# Binder edits against a Balneolaceae PIN domain-containing protein

The target is a PIN domain-containing protein from Balneolaceae.

Target sequence: MTFLDTNICLDLLAKRSPWHEDAEQLVAFHIKKSMKLGVSTISIPILTFLLKRYHKEIDTKNVLCNLIKFIGLLDVNRKMTEAAINSTWKDIEDCMQYECARYHNALMIITRNKQDFNQSEIPVMTSAEWVKEFCN

Starting minibinder sequence: SLRELIEGVEEEDLERIVQEFAEQLYRVAERAGKMSEETVERELWEIVYSLIAKLMAGRMKARRRRAEARRQ

Here is the predicted structure of the unmutated complex.
């Protein structure tokens, strides 16, 4: 399973240039190969806030409904939340995503900013890096 | 490169990763006569993806261990 950081999902939903093209190609390749994608439940309220604030032309509920048809929505429980709060990570939200990815046996984390996951034991790539490595 | 990934993994971890890869290939080979070529190709791709991801994780682990050793 390949885990998507919130910012990758935002690139897809809001079609943010230039990053959305590689993110779309990454998702298309996973669908073609029957490979699993995942996103945390905590990403949904974050995406809702960002879409309503910065992308008011987008029907937020509609695009989120479509997103989760292709990307597995992964639970974040109390144990993952406590681990993030007690961790050395500066960003609790990023650590909650990491704990979610770890619990659900993610092989890879995809993000726009690899520094946000610099303490990850799971390999971290950008969409562009992933496409270059696996789609060519 | 694949060679660079392999060289970056500690020997004990590499042996385990390669053993798991070999077992996955064997399981596909056992079932290949009962599967379409398309299904075989998709399962082989998943095995390769898992191998690359585990080699990347092993290299990260080795880099952390070397960094920790330098602080002593």
């Amino acid at each position: 399973m390949t885990f998507l950081d919130t910012n990758i999902c935002l690139d897809l939903l809001a079609k943010r240039s230039p990053w959305h093209e590689d993110a779309e190609q990454l998702v298309a390749f996973h669908i073609k190969k029957s490979m699993k994608l995942g996103v945390s439940t905590i990403s949904i309220p974050i995406l809702t806030f960002l879409l309503k604030r910065y992308h008011k032309e987008i029907d937020t509920k509609n695009v989120l409904c479509n997103l989760i048809k292709f990307i597995g929505l992964l639970d974040v429980n109390r144990k993952m939340t406590e681990a993030a709060i007690n961790s050395t990570w500066k960003d609790i939200e990023d650590c909650m995503q990491y704990e979610c990815a770890r619990y659900h046996n993610a092989l890879m984390i995809i993000t726009r900013n690899k520094q946000d996951f610099n303490q990850s034991e799971i390999p971290v790539m950008t969409s562009a890096e992933w496409v270059k490595e696996f789609c060519n | 490169s694949l060679r660079e990934l392999i060289e970056g993994v500690e020997e004990e971890d590499l042996e385990r990763i390669v053993q798991e890869f070999a077992e996955q290939l064997y399981r596909v080979a056992e079932r290949a006569g009962k599967m379409s070529e398309e299904t075989v190709e998709r399962e082989l791709w998943e095995i390769v993806y898992s191998l690359i991801a585990k080699l990347m994780a092993g290299r990260m682990k080795a880099r952390r261990r070397r960094a920790e050793a330098r602080r002593q």

All structures and binding effects described here are computed predictions, not measurements.

(1) The first variant introduces M56Y, A57R and M60K into the starting binder's third helix. M56 lies against target M108, P123 and M125, A57 against P123, and M60 against E121, I122 and P123. The edits loosen predicted binding and are discarded. Y56 trades target M108 for a hydrogen bond to E133, R57 forms a salt bridge with E121, and K60 hydrogen-bonds to the S120 backbone. These polar gains may not repay the lost methionine packing.

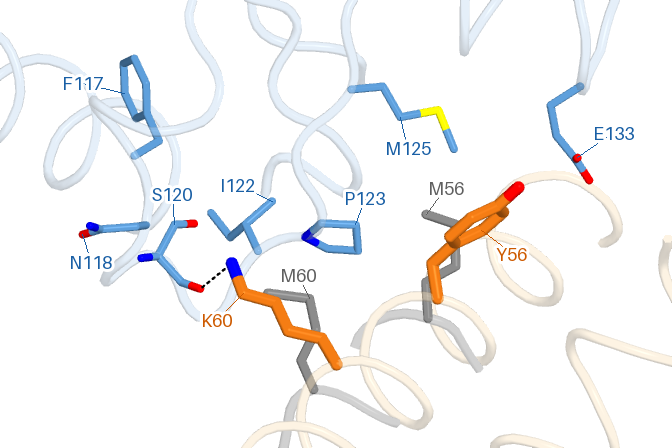
M60K and M56Y near target S120, I122, P123, M125 and E133, with old side chains gray, new ones orange and target residues blue. Throughout, dashed lines are the polar contacts of just the one model drawn; the discussion ignores those that don't recur across predictions.

(2) E46I replaces a glutamate that grazes target K33 and S34, and A57W an alanine resting on target P123. Modelled engagement falls relative to the running best. I46 only skims target S34 and M35, and W57 still meets just P123, so the added hydrophobic surface probably finds little to cover.

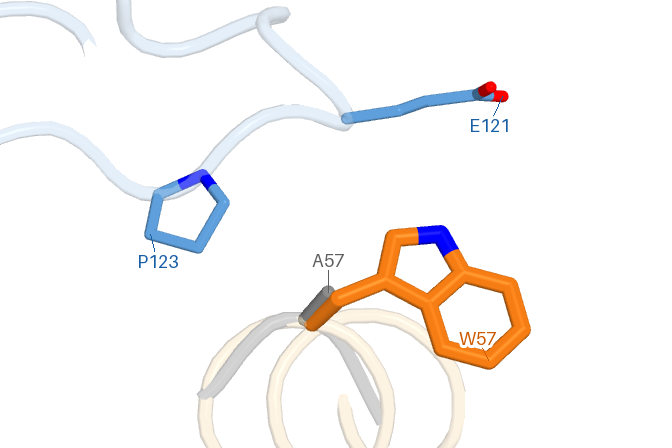
A57W beside target E121 and P123.

(3) R42V is paired with Y49F. R42 leans on target K33, while Y49 hydrogen-bonds to target T2 and W130 and nestles among M35, L107, M108, W130 and F134. The pair is predicted to leave the binder far less sticky. F49 lacks the hydrogen bonds and the L107 and M108 contacts, V42 scarcely reaches the target, and binder W45 loses target M35 and F134. The missing hydroxyl is a plausible cause, though neither edit is isolated.

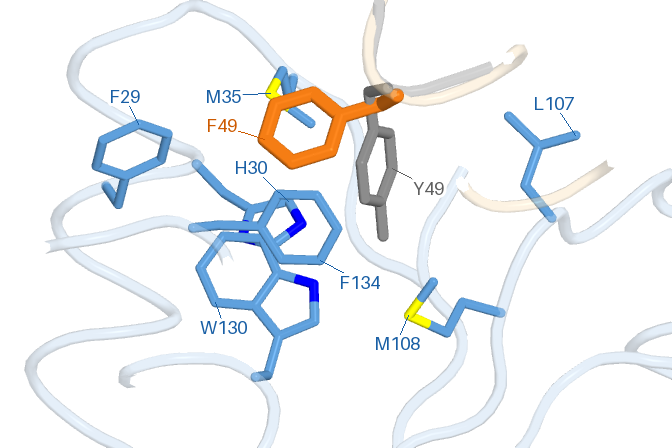
Y49F among target M35, L107, M108, W130 and F134.

(4) Y49S changes the same tyrosine, and A53M lengthens a side chain that touches target L107. In this binder, the edits greatly reduce computed binding. No reliable bound arrangement emerges, so new contacts cannot be assigned. Serine is presumably too short to stand in for tyrosine, and methionine may crowd L107.

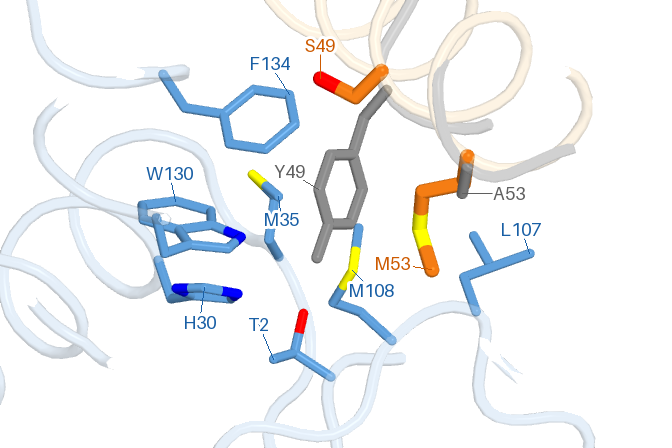
Y49S and A53M laid onto the earlier design's pose, near target T2, L107, M108 and W130.

(5) R42Q and E46K alter the arginine lying on target K33 and the glutamate at the fringe of K33 and S34. On this prediction, binding would be stronger, and the variant becomes the running best. Q42 keeps the K33 contact and hydrogen-bonds to the target K32 backbone, while K46 settles against S34. Both new contacts may help, as may removing a positive charge next to K33.

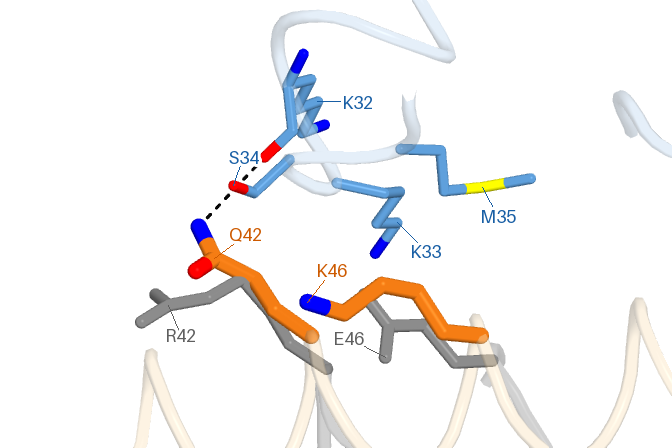
R42Q and E46K alongside target K32, K33, S34 and M35.

(6) Q42M replaces the glutamine bonded to the target K32 backbone, and M56F the methionine on target M108, P123 and M125. Built into the running best, they loosen predicted binding. M42 retains K33 but cannot donate the hydrogen bond, and F56 contacts target E133 instead of M108. Either loss could account for the decline.

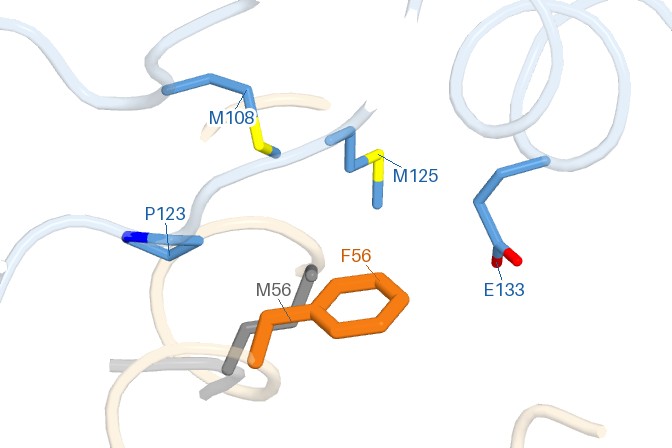
M56F with target M108, P123, M125 and E133.

(7) This variant carries E41F and M56R. E41 forms a salt bridge with target K33, and M56 covers target M108, P123 and M125. Modelled engagement is lower than for the running best. F41 finds no lasting partner, while R56 gives up M108 and pairs with target E133. The new salt bridge apparently fails to offset what is lost.

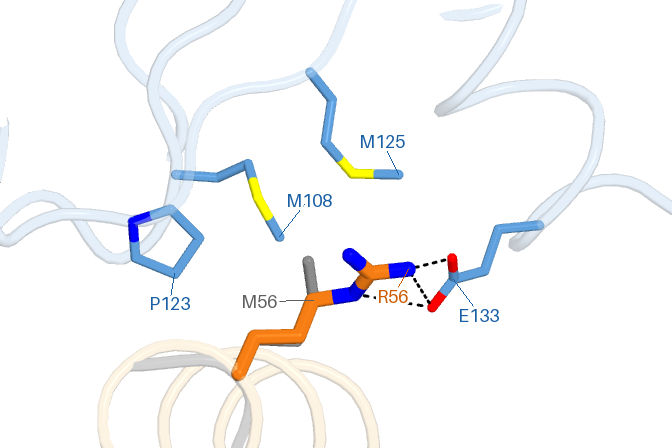
M56R with target M108, P123, M125 and E133.

(8) Q42I, W45Q and K54E are combined. On the target, Q42 engages K32 and K33, W45 lies over F29 and K33, and K54 brushes L107. The resulting binder is expected to be less sticky. I42 lacks the backbone hydrogen bond, Q45 keeps only F29, and E54 makes no stable contact. A weaker hold around target K32 and K33 is the likely reason.

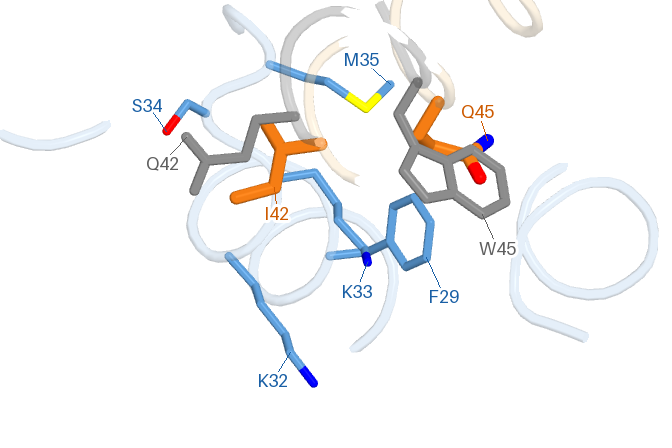
W45Q and Q42I near target F29, K32 and K33.

(9) A53V, A57K and R64E change residues that touch target L107, P123 and E121, respectively. Together they sharply reduce computed binding. V53 and K57 keep their partners, but E64 disengages. Binder Y49 also loses target L107 and M108, and binder E41 loses its salt bridge. Branched valine may displace the helix, and target E121 may repel E64.

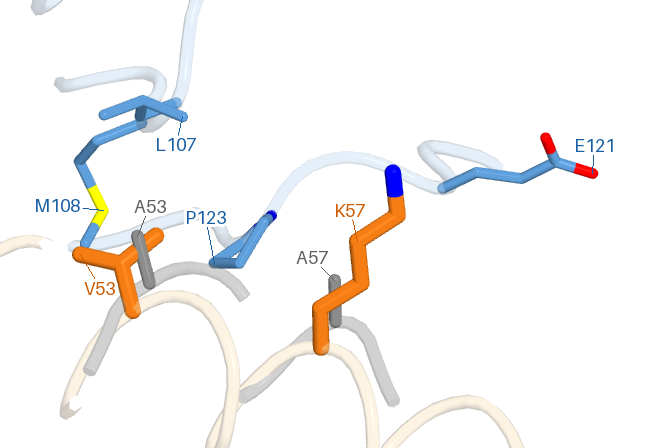
A53V and A57K near target L107, M108, E121 and P123.

(10) Y49F is combined with R64Y, at residues that respectively hydrogen-bond to target T2 and W130 and rest on target E121. Binding is predicted to be much weaker. F49 preserves the ring's packing but not the hydrogen bonds, and Y64 has no settled contact. Packing alone at position 49 appears insufficient, although losing R64 may also matter.

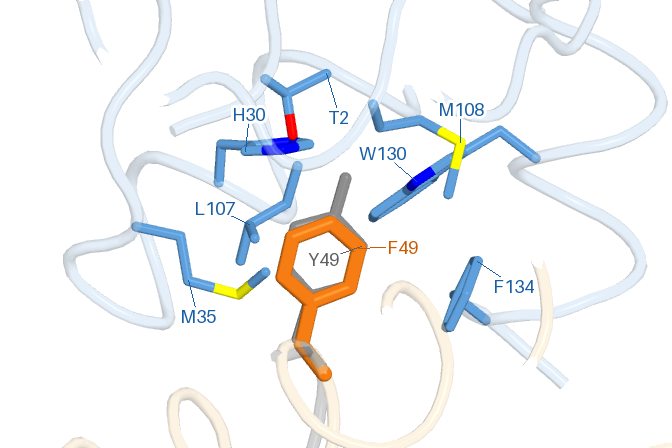
Y49F among target T2, M35, L107, M108, W130 and F134.

(11) Y49W and R64Q again replace the tyrosine bonded to target T2 and W130 and the arginine on target E121. Introduced into the running best, they loosen modelled binding greatly. W49 touches the same hydrophobic residues without the hydrogen bonds, and Q64 hardly reaches the target. Binder E41 and M56 lose target K33 and M108, respectively, suggesting that the larger ring disturbs the helix's seating.

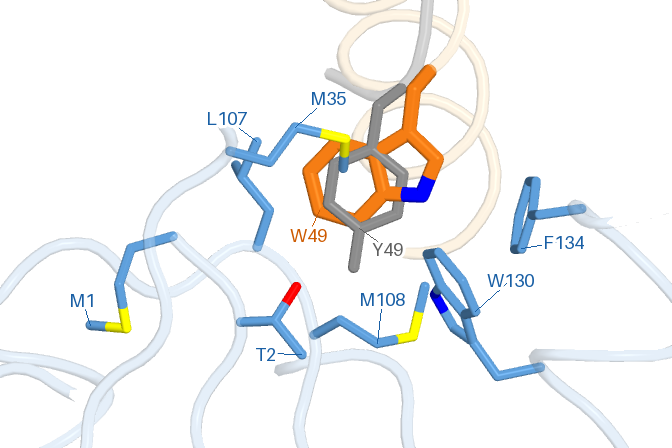
Y49W among target T2, M35, L107, M108, W130 and F134.

(12) Q42E and A57E put acids in place of the glutamine bonded to target K32 and the alanine on target P123. Predicted engagement drops below that of the running best. E42 stays on target K33 but hydrogen-bonds to S34 instead of K32, and E57 remains on P123. A carboxylate cannot donate a hydrogen bond to a backbone carbonyl, and E57 may sit unfavorably near target E121.

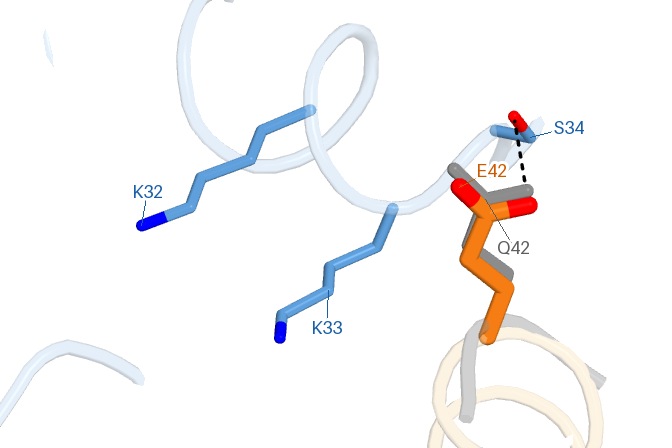
Q42E beside target K32, K33 and S34.

(13) E41A, A53K and M56I come together. On the target, E41 pairs with K33, A53 meets L107, and M56 spans M108, P123 and M125. The edits render the modelled binder far less sticky. Its placement is too uncertain for contacts to explain this. Alanine cannot form the salt bridge, however, and lysine plausibly fits poorly against hydrophobic L107.

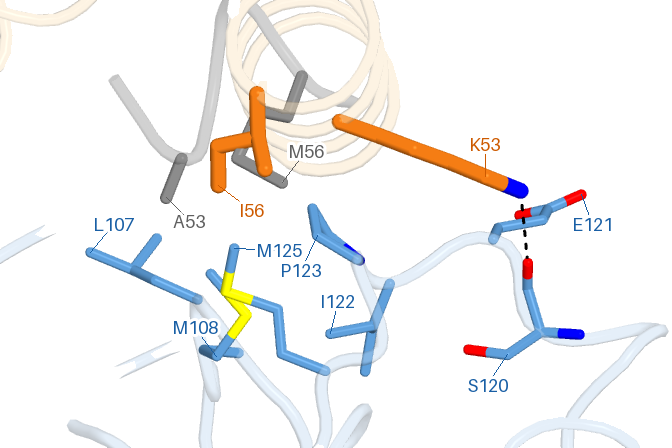
M56I and A53K with target L107, M108, P123 and M125.

(14) The next variant has E41D, W45F and A57R. Beforehand, E41 pairs with target K33, W45 contacts target F29 and K33, and A57 touches target P123. The edits boost predicted binding and are all carried forward. D41 keeps the salt bridge, R57 stays on P123, and F45 adds target M35 and F134 to the tryptophan's contacts. The smaller ring may fit this hydrophobic patch better, though its contribution is not isolated.

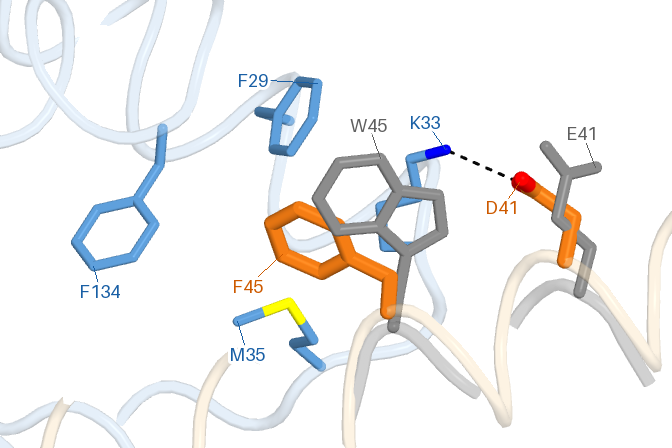
W45F and E41D near target F29, K33, M35 and F134.

(15) K46Q replaces a lysine now lying against target M35, and S50W a serine in marginal contact with target L107. On this prediction, binding would be stronger, so both edits join the running best. Q46 hydrogen-bonds to the backbone of target K33 and S34, and W50 lies against L107. The gain may reflect the amide's fit to exposed backbone, the covering of the leucine, or both.

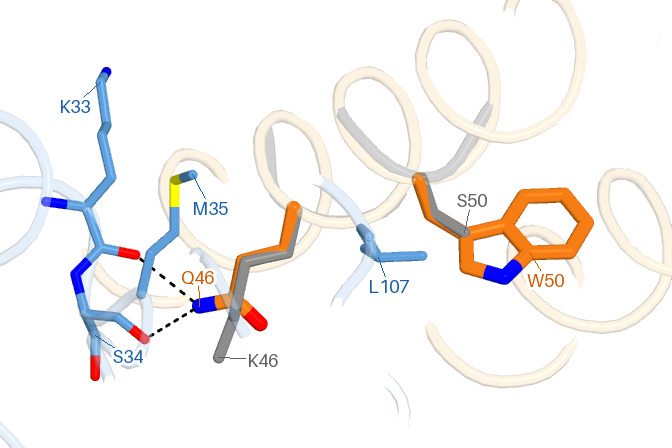
K46Q and S50W near target K33, S34, M35 and L107.

(16) Q42Y and Y49M replace the hydrogen-bonding partner of the target K32 backbone and that of target T2 and W130. In the running best, they severely loosen predicted binding. No dependable pose is available to explain the effect. Methionine offers neither ring nor hydroxyl, and the outcome matches those of the earlier variants lacking Y49.

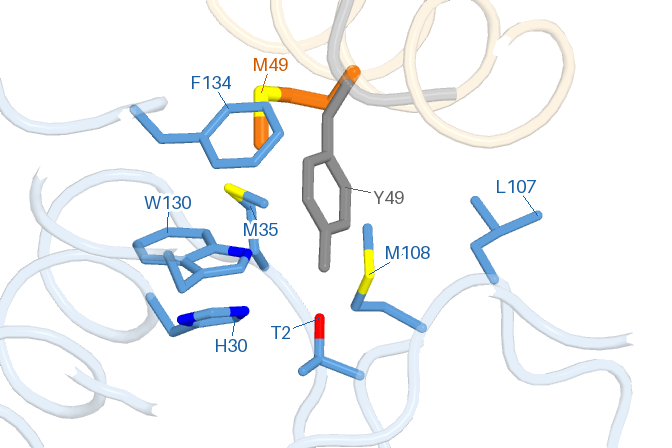
Y49M with target T2, M35, L107, M108, W130 and F134.

(17) Q46W, I52F and A53L each enlarge a side chain. Q46 bonds to the backbone of target K33 and S34, I52 touches target F134, and A53 target L107. Computed engagement falls far below that of the running best. W46 abandons the backbone for L107, L53 remains on L107, and F52 adds target E133. Binder Q42 loses target K32 and K33, and binder F45 loses K33, so the bulk may pry this end of the interface open.

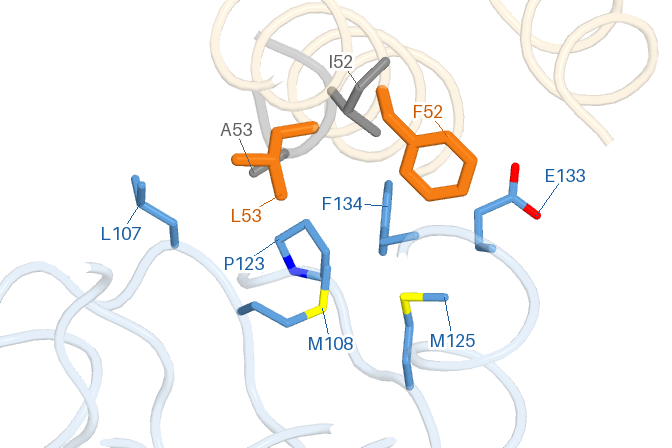
A53L and I52F near target L107, M108, E133 and F134.

(18) F45Y, R57L and R64G are combined. F45 contacts target F29, K33, M35 and F134, R57 touches target P123 and by now forms a salt bridge with E121, and R64 also rests on E121. The binder is predicted to be far less sticky. Y45 loses M35 and F134, L57 retains only P123, and G64 has no persistent contact. The lost packing and the release of E121 probably both contribute, and glycine may also destabilize the helix.

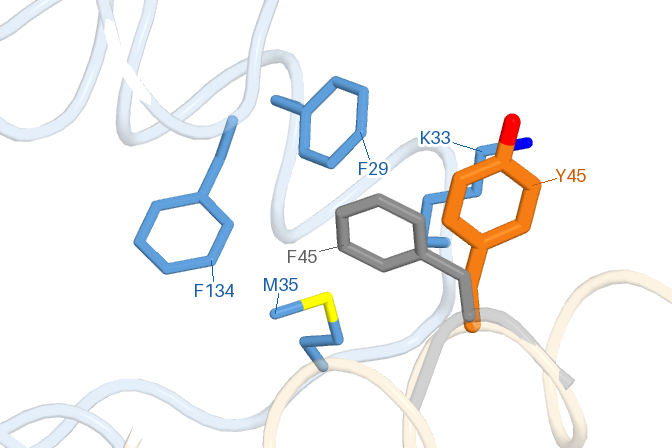
F45Y among target F29, K33, M35 and F134.

The best design overall is variant 15, which carries E41D, R42Q, W45F, E46Q, S50W and A57R. It is predicted to bind far better than the starting design, with a confidently modelled interface.

Final sequence: SLRELIEGVEEEDLERIVQEFAEQLYRVAERAGKMSEETVDQELFQIVYWLIAKLMRGRMKARRRRAEARRQ

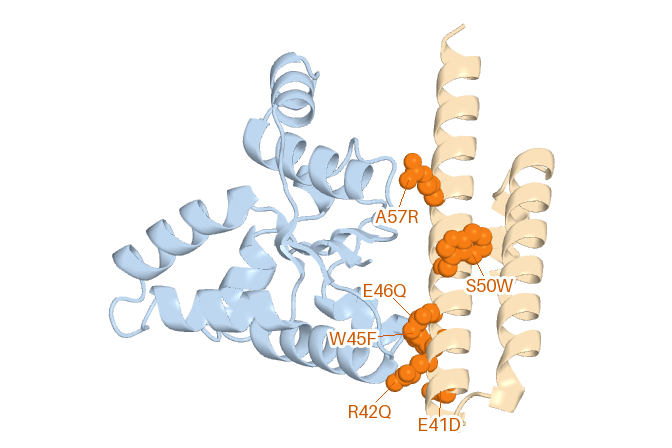
The final complex, with the target pale blue, the binder pale orange and side chains that differ from the start as orange spheres.

The predictions favor an interface carried by the binder's third helix and centered on Y49. Its ring sits among target M35, L107, M108, W130 and F134, and its hydroxyl bonds to T2 and W130. Every variant replacing it fares far worse, although each includes another edit. Around it, the favored binder residues are hydrophobic and matched in size: F45 on target F29, M35 and F134, I52 on F134, W50 and a small A53 on L107, and flexible M56 and M60 around P123.

At the edges, the predictions favor polar side chains. At one end, an acid at binder position 41 pairs with target K33, and glutamines at 42 and 46 bond to the target backbone from K32 to S34. At the other, arginines at 57 and 64 meet target E121. With the caution that edits are always assessed in combination, the predictions argue against replacing binder Y49, M56 or R64, enlarging A53, placing acids near target E121, or exchanging the polar edge residues for hydrophobic ones.